# Fitting a minibinder to a Peromyscus pyrophosphatase

A phenylalanine on one of the target's strands sits among three phenylalanines and two leucines from the starting binder. The target is uridine diphosphate glucose pyrophosphatase isoform X2 from Peromyscus, possibly just one domain of it. The 73-residue minibinder pairs its first strand with target strands on either side.

Target sequence: MERIEGVTVGLCSRSLYLRPLRLHYRQDGVQKSWDFMKTHDSVTILMFNSSQRSLVLVKQFRPAVYAGEVERLFPGSLAAVDQDQPQKLQPALPGSVGVMVELCAGIVDQPGLSLEEVACKEAWEECGYRLDPADLRQVATYITAACSGLC

Starting binder: EKVLMIVKKHGIGEESLNKLVDGIRDFFDDDDDDLELKLLDISLQQIGNNQYRLTMLFEDKDGDEFKVDATIN

The two are predicted to dock like this:
């Protein structure tokens, strides 16, 4: 993982990946609304190496984890962001704060690729493993609740 | 090597993570003579917003146990 430097933050006014939405509905006669964030679907690849008795994992810098830790340690730091233009995120933490060790994963954002093809692409790009889509087994599909705010 | 694919869909609605655990358990239970491993236990613990720690405990053919852990984001 490369060093993380020059961290800045700005409002995200247009995104290819995040779409905030508000659902309006009536529940038991009561009018309600709830904000949520529409994001892409994703695939996660569990690669078990039986000879080494281990899982293949990747180190990933997760900007939301980094920013969340800054906000946790210094409440209000993200709330001060009020412009699209990049501003330095103060105080700066070491980049390692946002580095996670996770299963290989990728977002589903390319029309025309099957889920298996996306998984194989990510395994090659992130881990250097060349997999055949026919060798993948889909073991689960689950739906997460849309979250309010950052996911 | 055994390769599984877990699909996470974002949207309105909820589905039990028990299906994820069951699917993984079923995969390791079904038919892999080459692994010579038995899945003794599997758990999924929420450790953050949309973050989960997957833990699996295996037993080899000699009766020795080992554990693997992973984060799912």
């Amino acid at each position: 993982m490369e060093r993380i430097e020059g961290v800045t933050v700005g409002l995200c006014s247009r995104s290819l990946y995040l779409r905030p939405l508000r659902l309006h509905y009536r529940q038991d006669g009561v009018q309600k609304s709830w904000d949520f964030m529409k994001t892409h679907d994703s695939v996660t690849i569990l690669m078990f190496n039986s000879s080494q008795r281990s899982l293949v994992l990747v180190k990933q810098f997760r900007p939301a984890v980094y920013a969340g830790e800054v906000e946790r340690l210094f409440p209000g730091s993200l709330a001060a962001v009020d412009q699209d233009q990049p501003q330095k995120l103060q105080p700066a933490l070491p980049g390692s704060v946002g580095v996670m060790v996770e299963l290989c994963a990728g977002i589903v954002d390319q029309p025309g690729l099957s889920l298996e093809e996306v998984a194989c692409k990510e395994a090659w790009e992130e881990c250097g493993y060349r997999l055949d889509p026919a060798d993948l087994r889909q073991v689960a599909t689950y739906i997460t609740a849309a979250c309010s705010g950052l996911c | 090597e055994k390769v599984l694919m877990i699909v996470k869909k974002h949207g309105i609605g909820e589905e039990s993570l028990n299906k994820l655990v069951d699917g993984i358990r079923d995969f390791f239970d079904d038919d892999d003579d080459d692994l010579e491993l038995k899945l003794l236990d599997i758990s999924l613990q929420q450790i953050g917003n949309n973050q989960y720690r997957l833990t699996m405990l295996f037993e080899d053919k000699d009766g020795d146990e080992f554990k693997v852990d992973a984060t799912i984001n």

Every structure and outcome here is a computed prediction, with nothing measured in a lab. Substitutions are always in the binder, and the residues they contact are the target's. Each variant is made from, and compared with, the best design so far.

## The helix and the paired strands

The first variant is L20F+F58L. Leu20, in the binder's helix, rests on target Ala140 and Tyr142, while Phe58 meets target Phe48. Predicted affinity decreases. Leu58 still reaches Phe48, but Phe20 loses Tyr142. The ring may fit poorly there, though either substitution could be responsible.

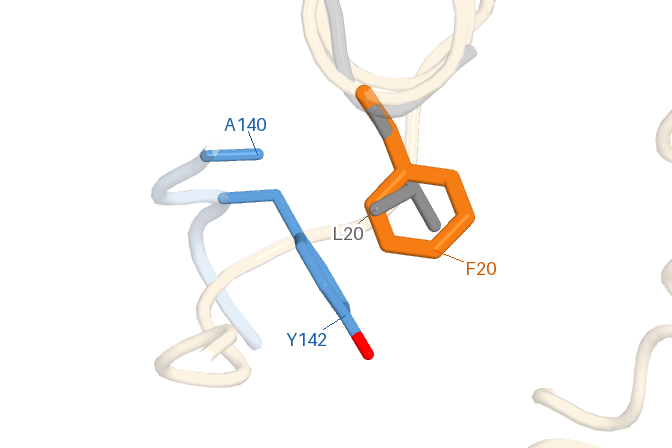
L20F beside target Ala140 and Tyr142, with the old side chain gray, the new one orange and target residues blue. Here and below, any dashes link polar atoms that lie close in one sampled model; the description keeps to bonds found in a majority of the models.

In V7P+I12F+E14N, first-strand Val7 touches target Leu115, Gln138 and Thr141 and makes backbone hydrogen bonds with Ala140 and Tyr142. Loop residue Ile12 grazes Ile143, and Glu14 has no stable partner. The score is essentially unchanged, and the variant is set aside. Proline, which lacks a backbone NH, loses both bonds and Thr141, while the new loop residues hardly engage. The contacts don't explain this tolerance.

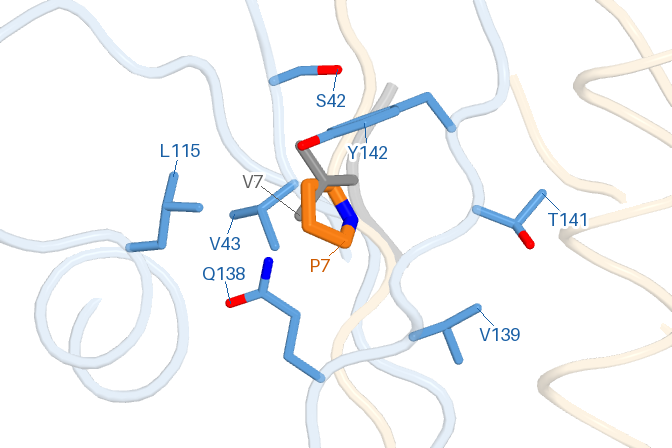
V7P among target Leu115, Gln138, Thr141 and Tyr142.

## The fourth strand and the Phe48 patch

K19S+F66I+T71S changes Lys19, which skims target Val139 and Ala140; Phe66, which lies against Phe48 and Arg53; and Thr71, which meets Glu102 and Leu103. It is inferior by the score. Ser71 adds a backbone bond to Val101, but Ile66 disengages, and binder Asp30 loses its salt bridge to Arg137. These losses may outweigh the new bond, though no substitution is tested alone.

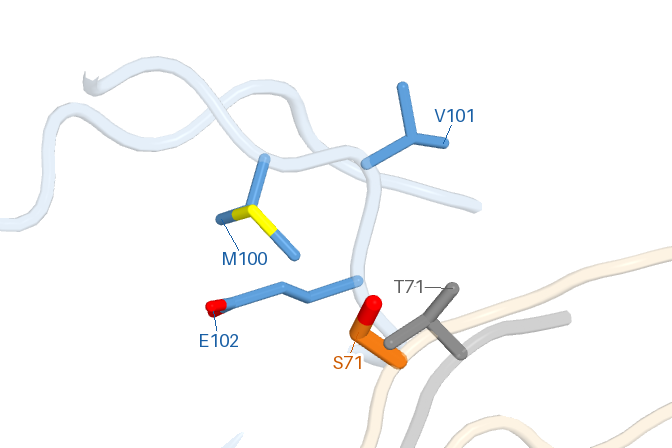
T71S beside target Met100, Val101 and Glu102.

E14R+L35F+F66L revisits Glu14 and Phe66 and alters Leu35, a loop residue touching target Phe48 and Ser50. Predicted affinity decreases. Arg14 only brushes Ile143, Phe35 loses Ser50, and Leu66 scarcely reaches Phe48 or Arg53. Looser packing around Phe48 is one possible cause.

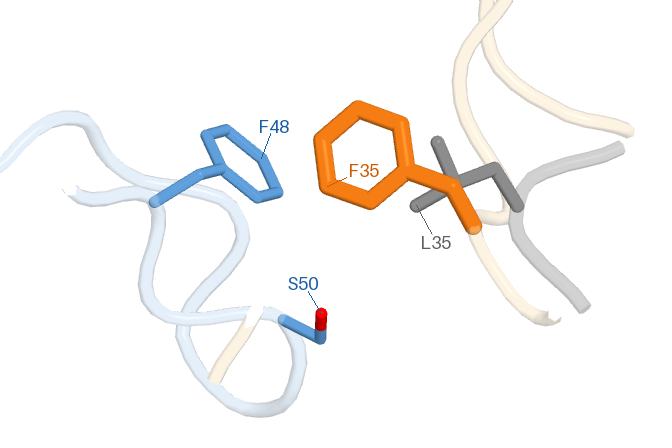
L35F beside target Phe48 and Ser50.

## The first strand and its tip

I6K replaces an isoleucine that lies against target Thr44 and Tyr142. The variant is inferior by the score. Lys6 forms a salt bridge with Glu116 and contacts Leu115, Ala119 and Gln138, all previously partners of binder Met5. The strand appears to slip by one residue, perhaps to spare the charge from burial.

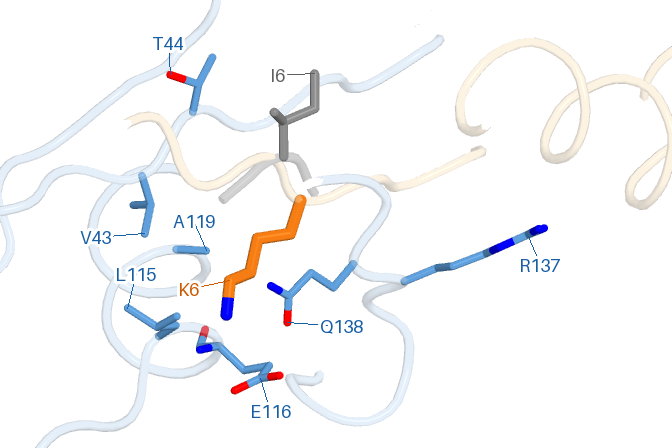
I6K near target Thr44, Leu115 and Glu116, with the old binder laid onto the new pose.

E1M changes the binder's first residue, which only grazes target Phe48, Asn49, Ser50 and Tyr129. Predicted affinity increases, making this the best design so far. Met1 settles against Met47, Phe48, Asn49 and Tyr129. A flexible, nonpolar chain probably suits this largely hydrophobic patch better than a carboxylate does.

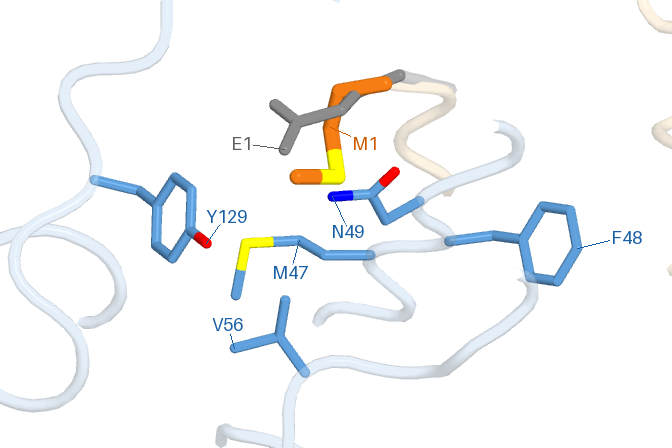
E1M among target Met47, Phe48, Asn49 and Tyr129.

Next comes M5S+F27Y+F28Y. Met5 fills a pocket lined by target Val43, Leu115, Glu116, Ala119 and Gln138, while helix residues Phe27 and Phe28 touch Arg137 and Phe48, respectively. Predicted affinity decreases sharply, and the binder can no longer be placed reliably. Serine would leave the pocket mostly empty, and the tyrosine hydroxyls may be hard to bury, but these effects cannot be separated.

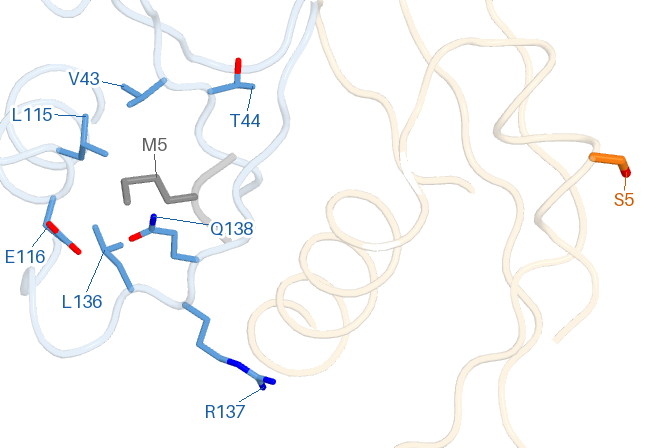
M5S near target Val43, Leu115 and Glu116, with the variant laid onto the earlier design's pose.

## Around target Leu103, Arg137 and Tyr129

A70M enlarges a fourth-strand alanine that sits against target Leu103. The result is far inferior by the score. Met70 reaches Thr44 and Tyr142 instead, and binder Phe28 and Phe58 both leave Phe48. There seems to be too little room for methionine, so the binder shifts.

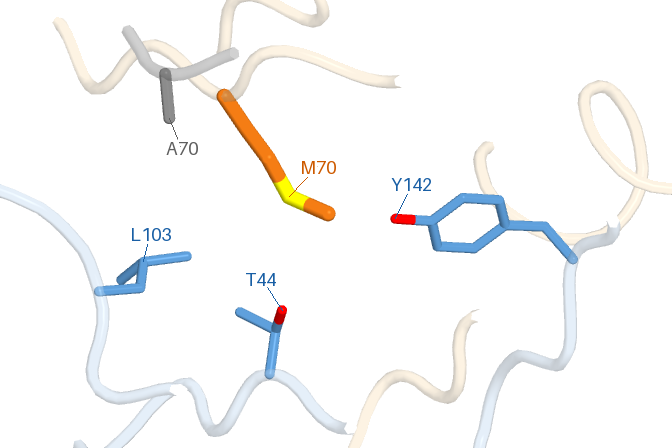
A70M near target Thr44, Leu103 and Tyr142, with the old binder laid onto the new pose.

F27M removes the helix ring that leans on target Arg137. Predicted affinity decreases. Met27 makes only glancing contact with Leu46, suggesting that a broad aromatic face fills this space better than a thin chain.

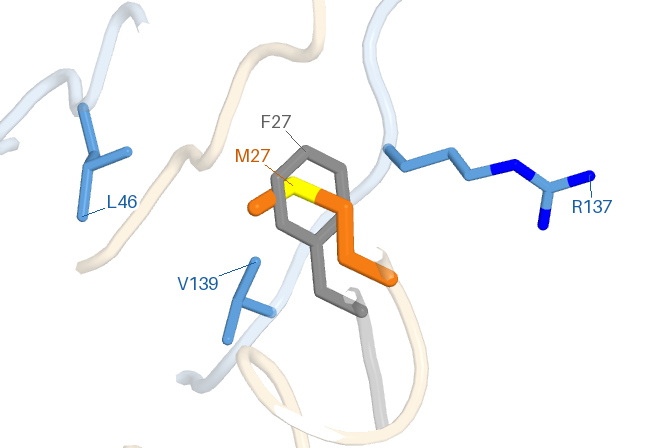
F27M near target Leu46, Arg137 and Val139.

M1I alters the methionine spanning target Met47, Phe48, Asn49 and Tyr129. The score holds about level, and Met1 stays. Ile1 keeps only Asn49 and Tyr129, so partial nonpolar coverage of this patch may be enough.

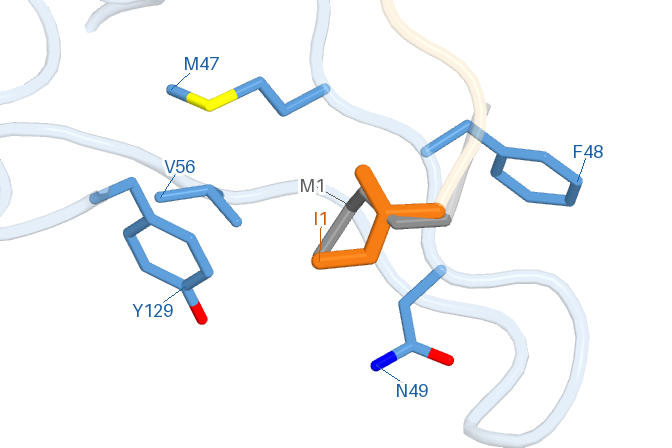
M1I among target Met47, Phe48, Asn49 and Tyr129.

## The loops and the strand flanks

In H10N+E15S+L37V, all three positions are in loops. His10 hydrogen-bonds to target Thr39 and Asp41, Glu15 skims Ile143 and Thr144, and Leu37 touches Phe48. The variant is superior by the score, and all three substitutions carry forward. Asn10 bonds to the Thr39 backbone and retains Asp41, Ser15 grazes Ile143, and Val37 touches both Phe48 and Ser50. Smaller side chains may let the loops seat better, though the credit cannot be divided.

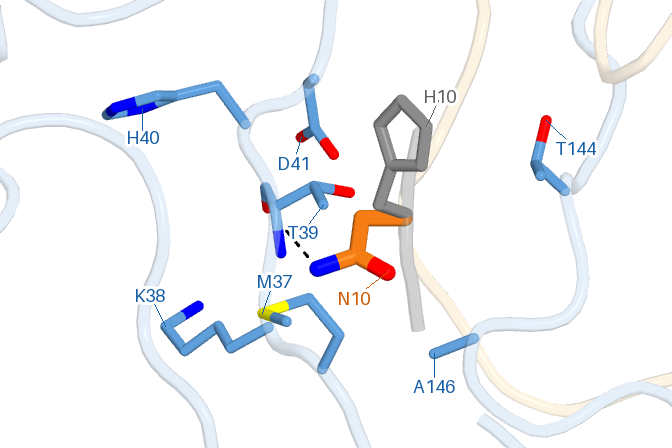
H10N among target Thr39, His40, Asp41 and Thr144.

V3A trims a first-strand valine nestled among target Met47, Leu131 and Leu136, with a backbone bond to Arg137. Predicted affinity decreases. Ala3 retains only Leu131, probably because one methyl group cannot fill this hydrophobic hollow.

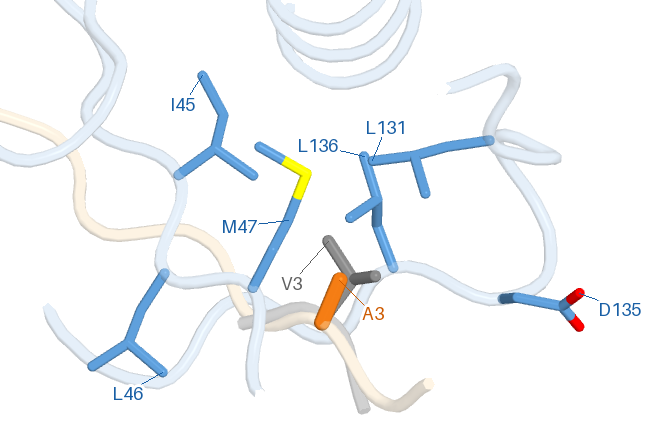
V3A among target Met47, Leu131 and Leu136.

K19E+T71I reverses the charge of Lys19, at the fringe of target Val139, Ala140 and Thr141, and replaces Thr71, beside Glu102 and Leu103. Predicted affinity is about the same, and neither substitution is kept. Glu19 stays peripheral, while Ile71 adds Met100 and preserves the backbone bond to Leu103. Both side chains may matter little, or their effects may cancel.

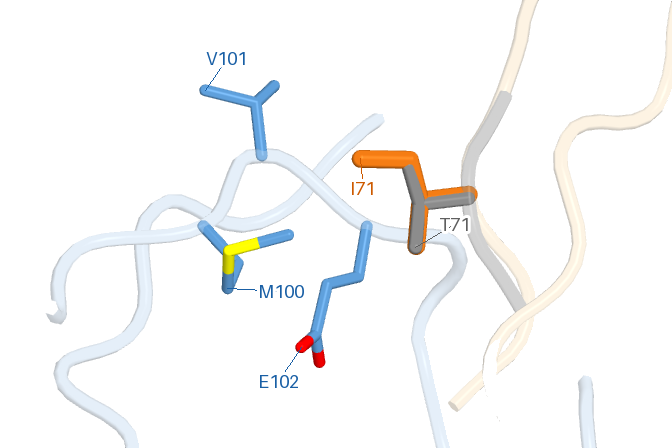
T71I beside target Met100, Val101 and Glu102.

## The pocket at target Ala119 and the outer strands

M1S+M5F+K8I changes Met1 on the target's Tyr129 patch, Met5 in its pocket, and Lys8, which touches Tyr142 and Thr144 and pairs with the Ser42 backbone. Predicted affinity decreases greatly. Ser1 hardly engages, Phe5 loses Leu115 while gaining Ile45, and the backbone bonds at positions 5 and 8 disappear. The rigid ring may pry the strand loose, although the other substitutions could contribute.

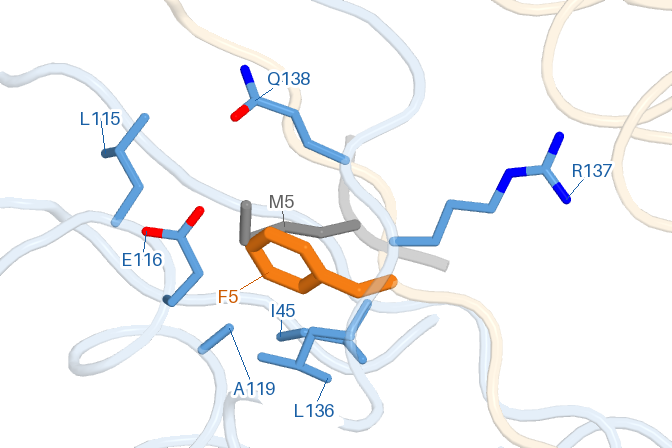
M5F among target Ile45, Leu115, Glu116 and Ala119.

M5I+A70L+T71G alters the same pocket residue, along with Ala70 on target Leu103 and Thr71 on Glu102. It is far inferior by the score. Ile5 misses Leu115, Leu70 still touches Leu103, and Gly71 loses both packing and backbone pairing. Branching at 5, bulk at 70 and flexibility at 71 are all plausible costs.

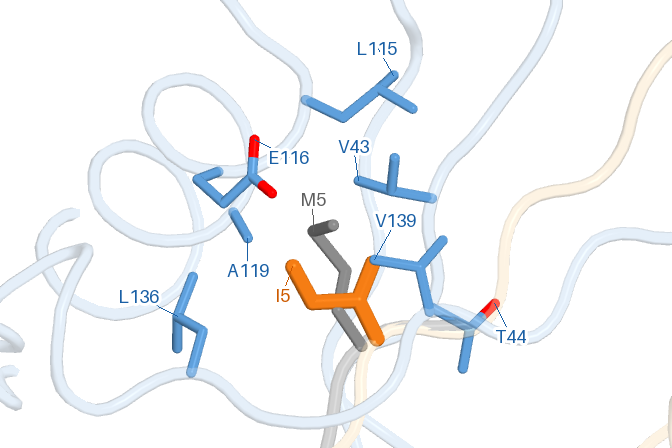
M5I among target Val43, Leu115, Ala119 and Leu136.

Q51M+F66M replaces third-strand Gln51, which brushes target Val65 and Met100, and Phe66, on Phe48 and Arg53. Predicted affinity increases, and both substitutions are kept. Met51 now rests on Val65, while Met66 has no lasting contact. The first strand also adjusts: binder Met5 gains Val43, and two backbone bonds to target Arg137 are lost. The new hydrophobic contact at 51 may explain the gain, though it is not isolated. The ring at 66 appears dispensable here, which cautions against blaming its removal alone for earlier declines.

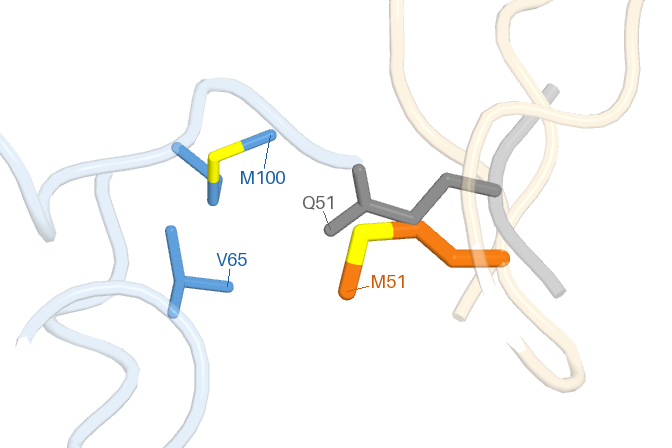
Q51M beside target Val65 and Met100.

## The whole interface

The overall best design carries E1M+H10N+E15S+L37V+Q51M+F66M. It is far superior to the start by the score, and its interface is predicted with confidence.

Final binder: MKVLMIVKKNGIGESSLNKLVDGIRDFFDDDDDDLEVKLLDISLQQIGNNMYRLTMLFEDKDGDEMKVDATIN

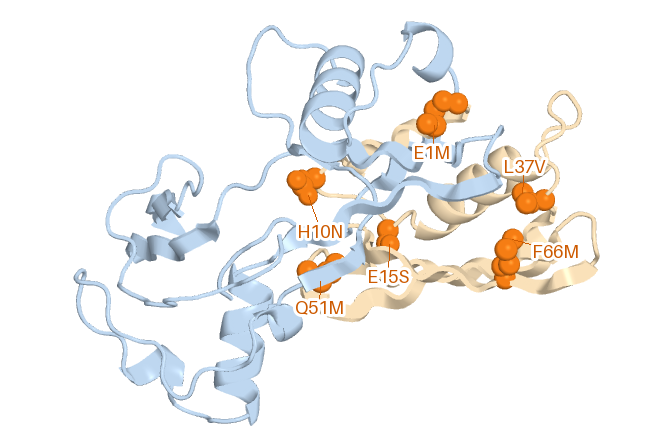
The final complex, with the target pale blue, the binder pale orange and side chains that differ from the start as orange spheres.

The predictions favor a first strand paired along both edges, with nonpolar side chains sized to their sites. Methionine or isoleucine at binder position 1 covers target Tyr129, valine at 3 fills the hollow by Met47 and Leu136, and isoleucine at 6 meets Thr44 and Tyr142. Methionine looks safest at 5: every variant replacing it is far inferior by the score, although each carries other substitutions too.

Around that strand, the predictions favor keeping binder Phe27 and Phe28 over target Leu46 and Phe48, and a small Ala70 against target Leu103, with the backbone paired at binder position 71. Compact loop residues at 10, 15 and 37 help as a group, as do methionines at 51 and 66 as a pair. The clearest things to avoid are lysine at 6, extra bulk at 70, a smaller side chain at 3 and loss of the ring at 27.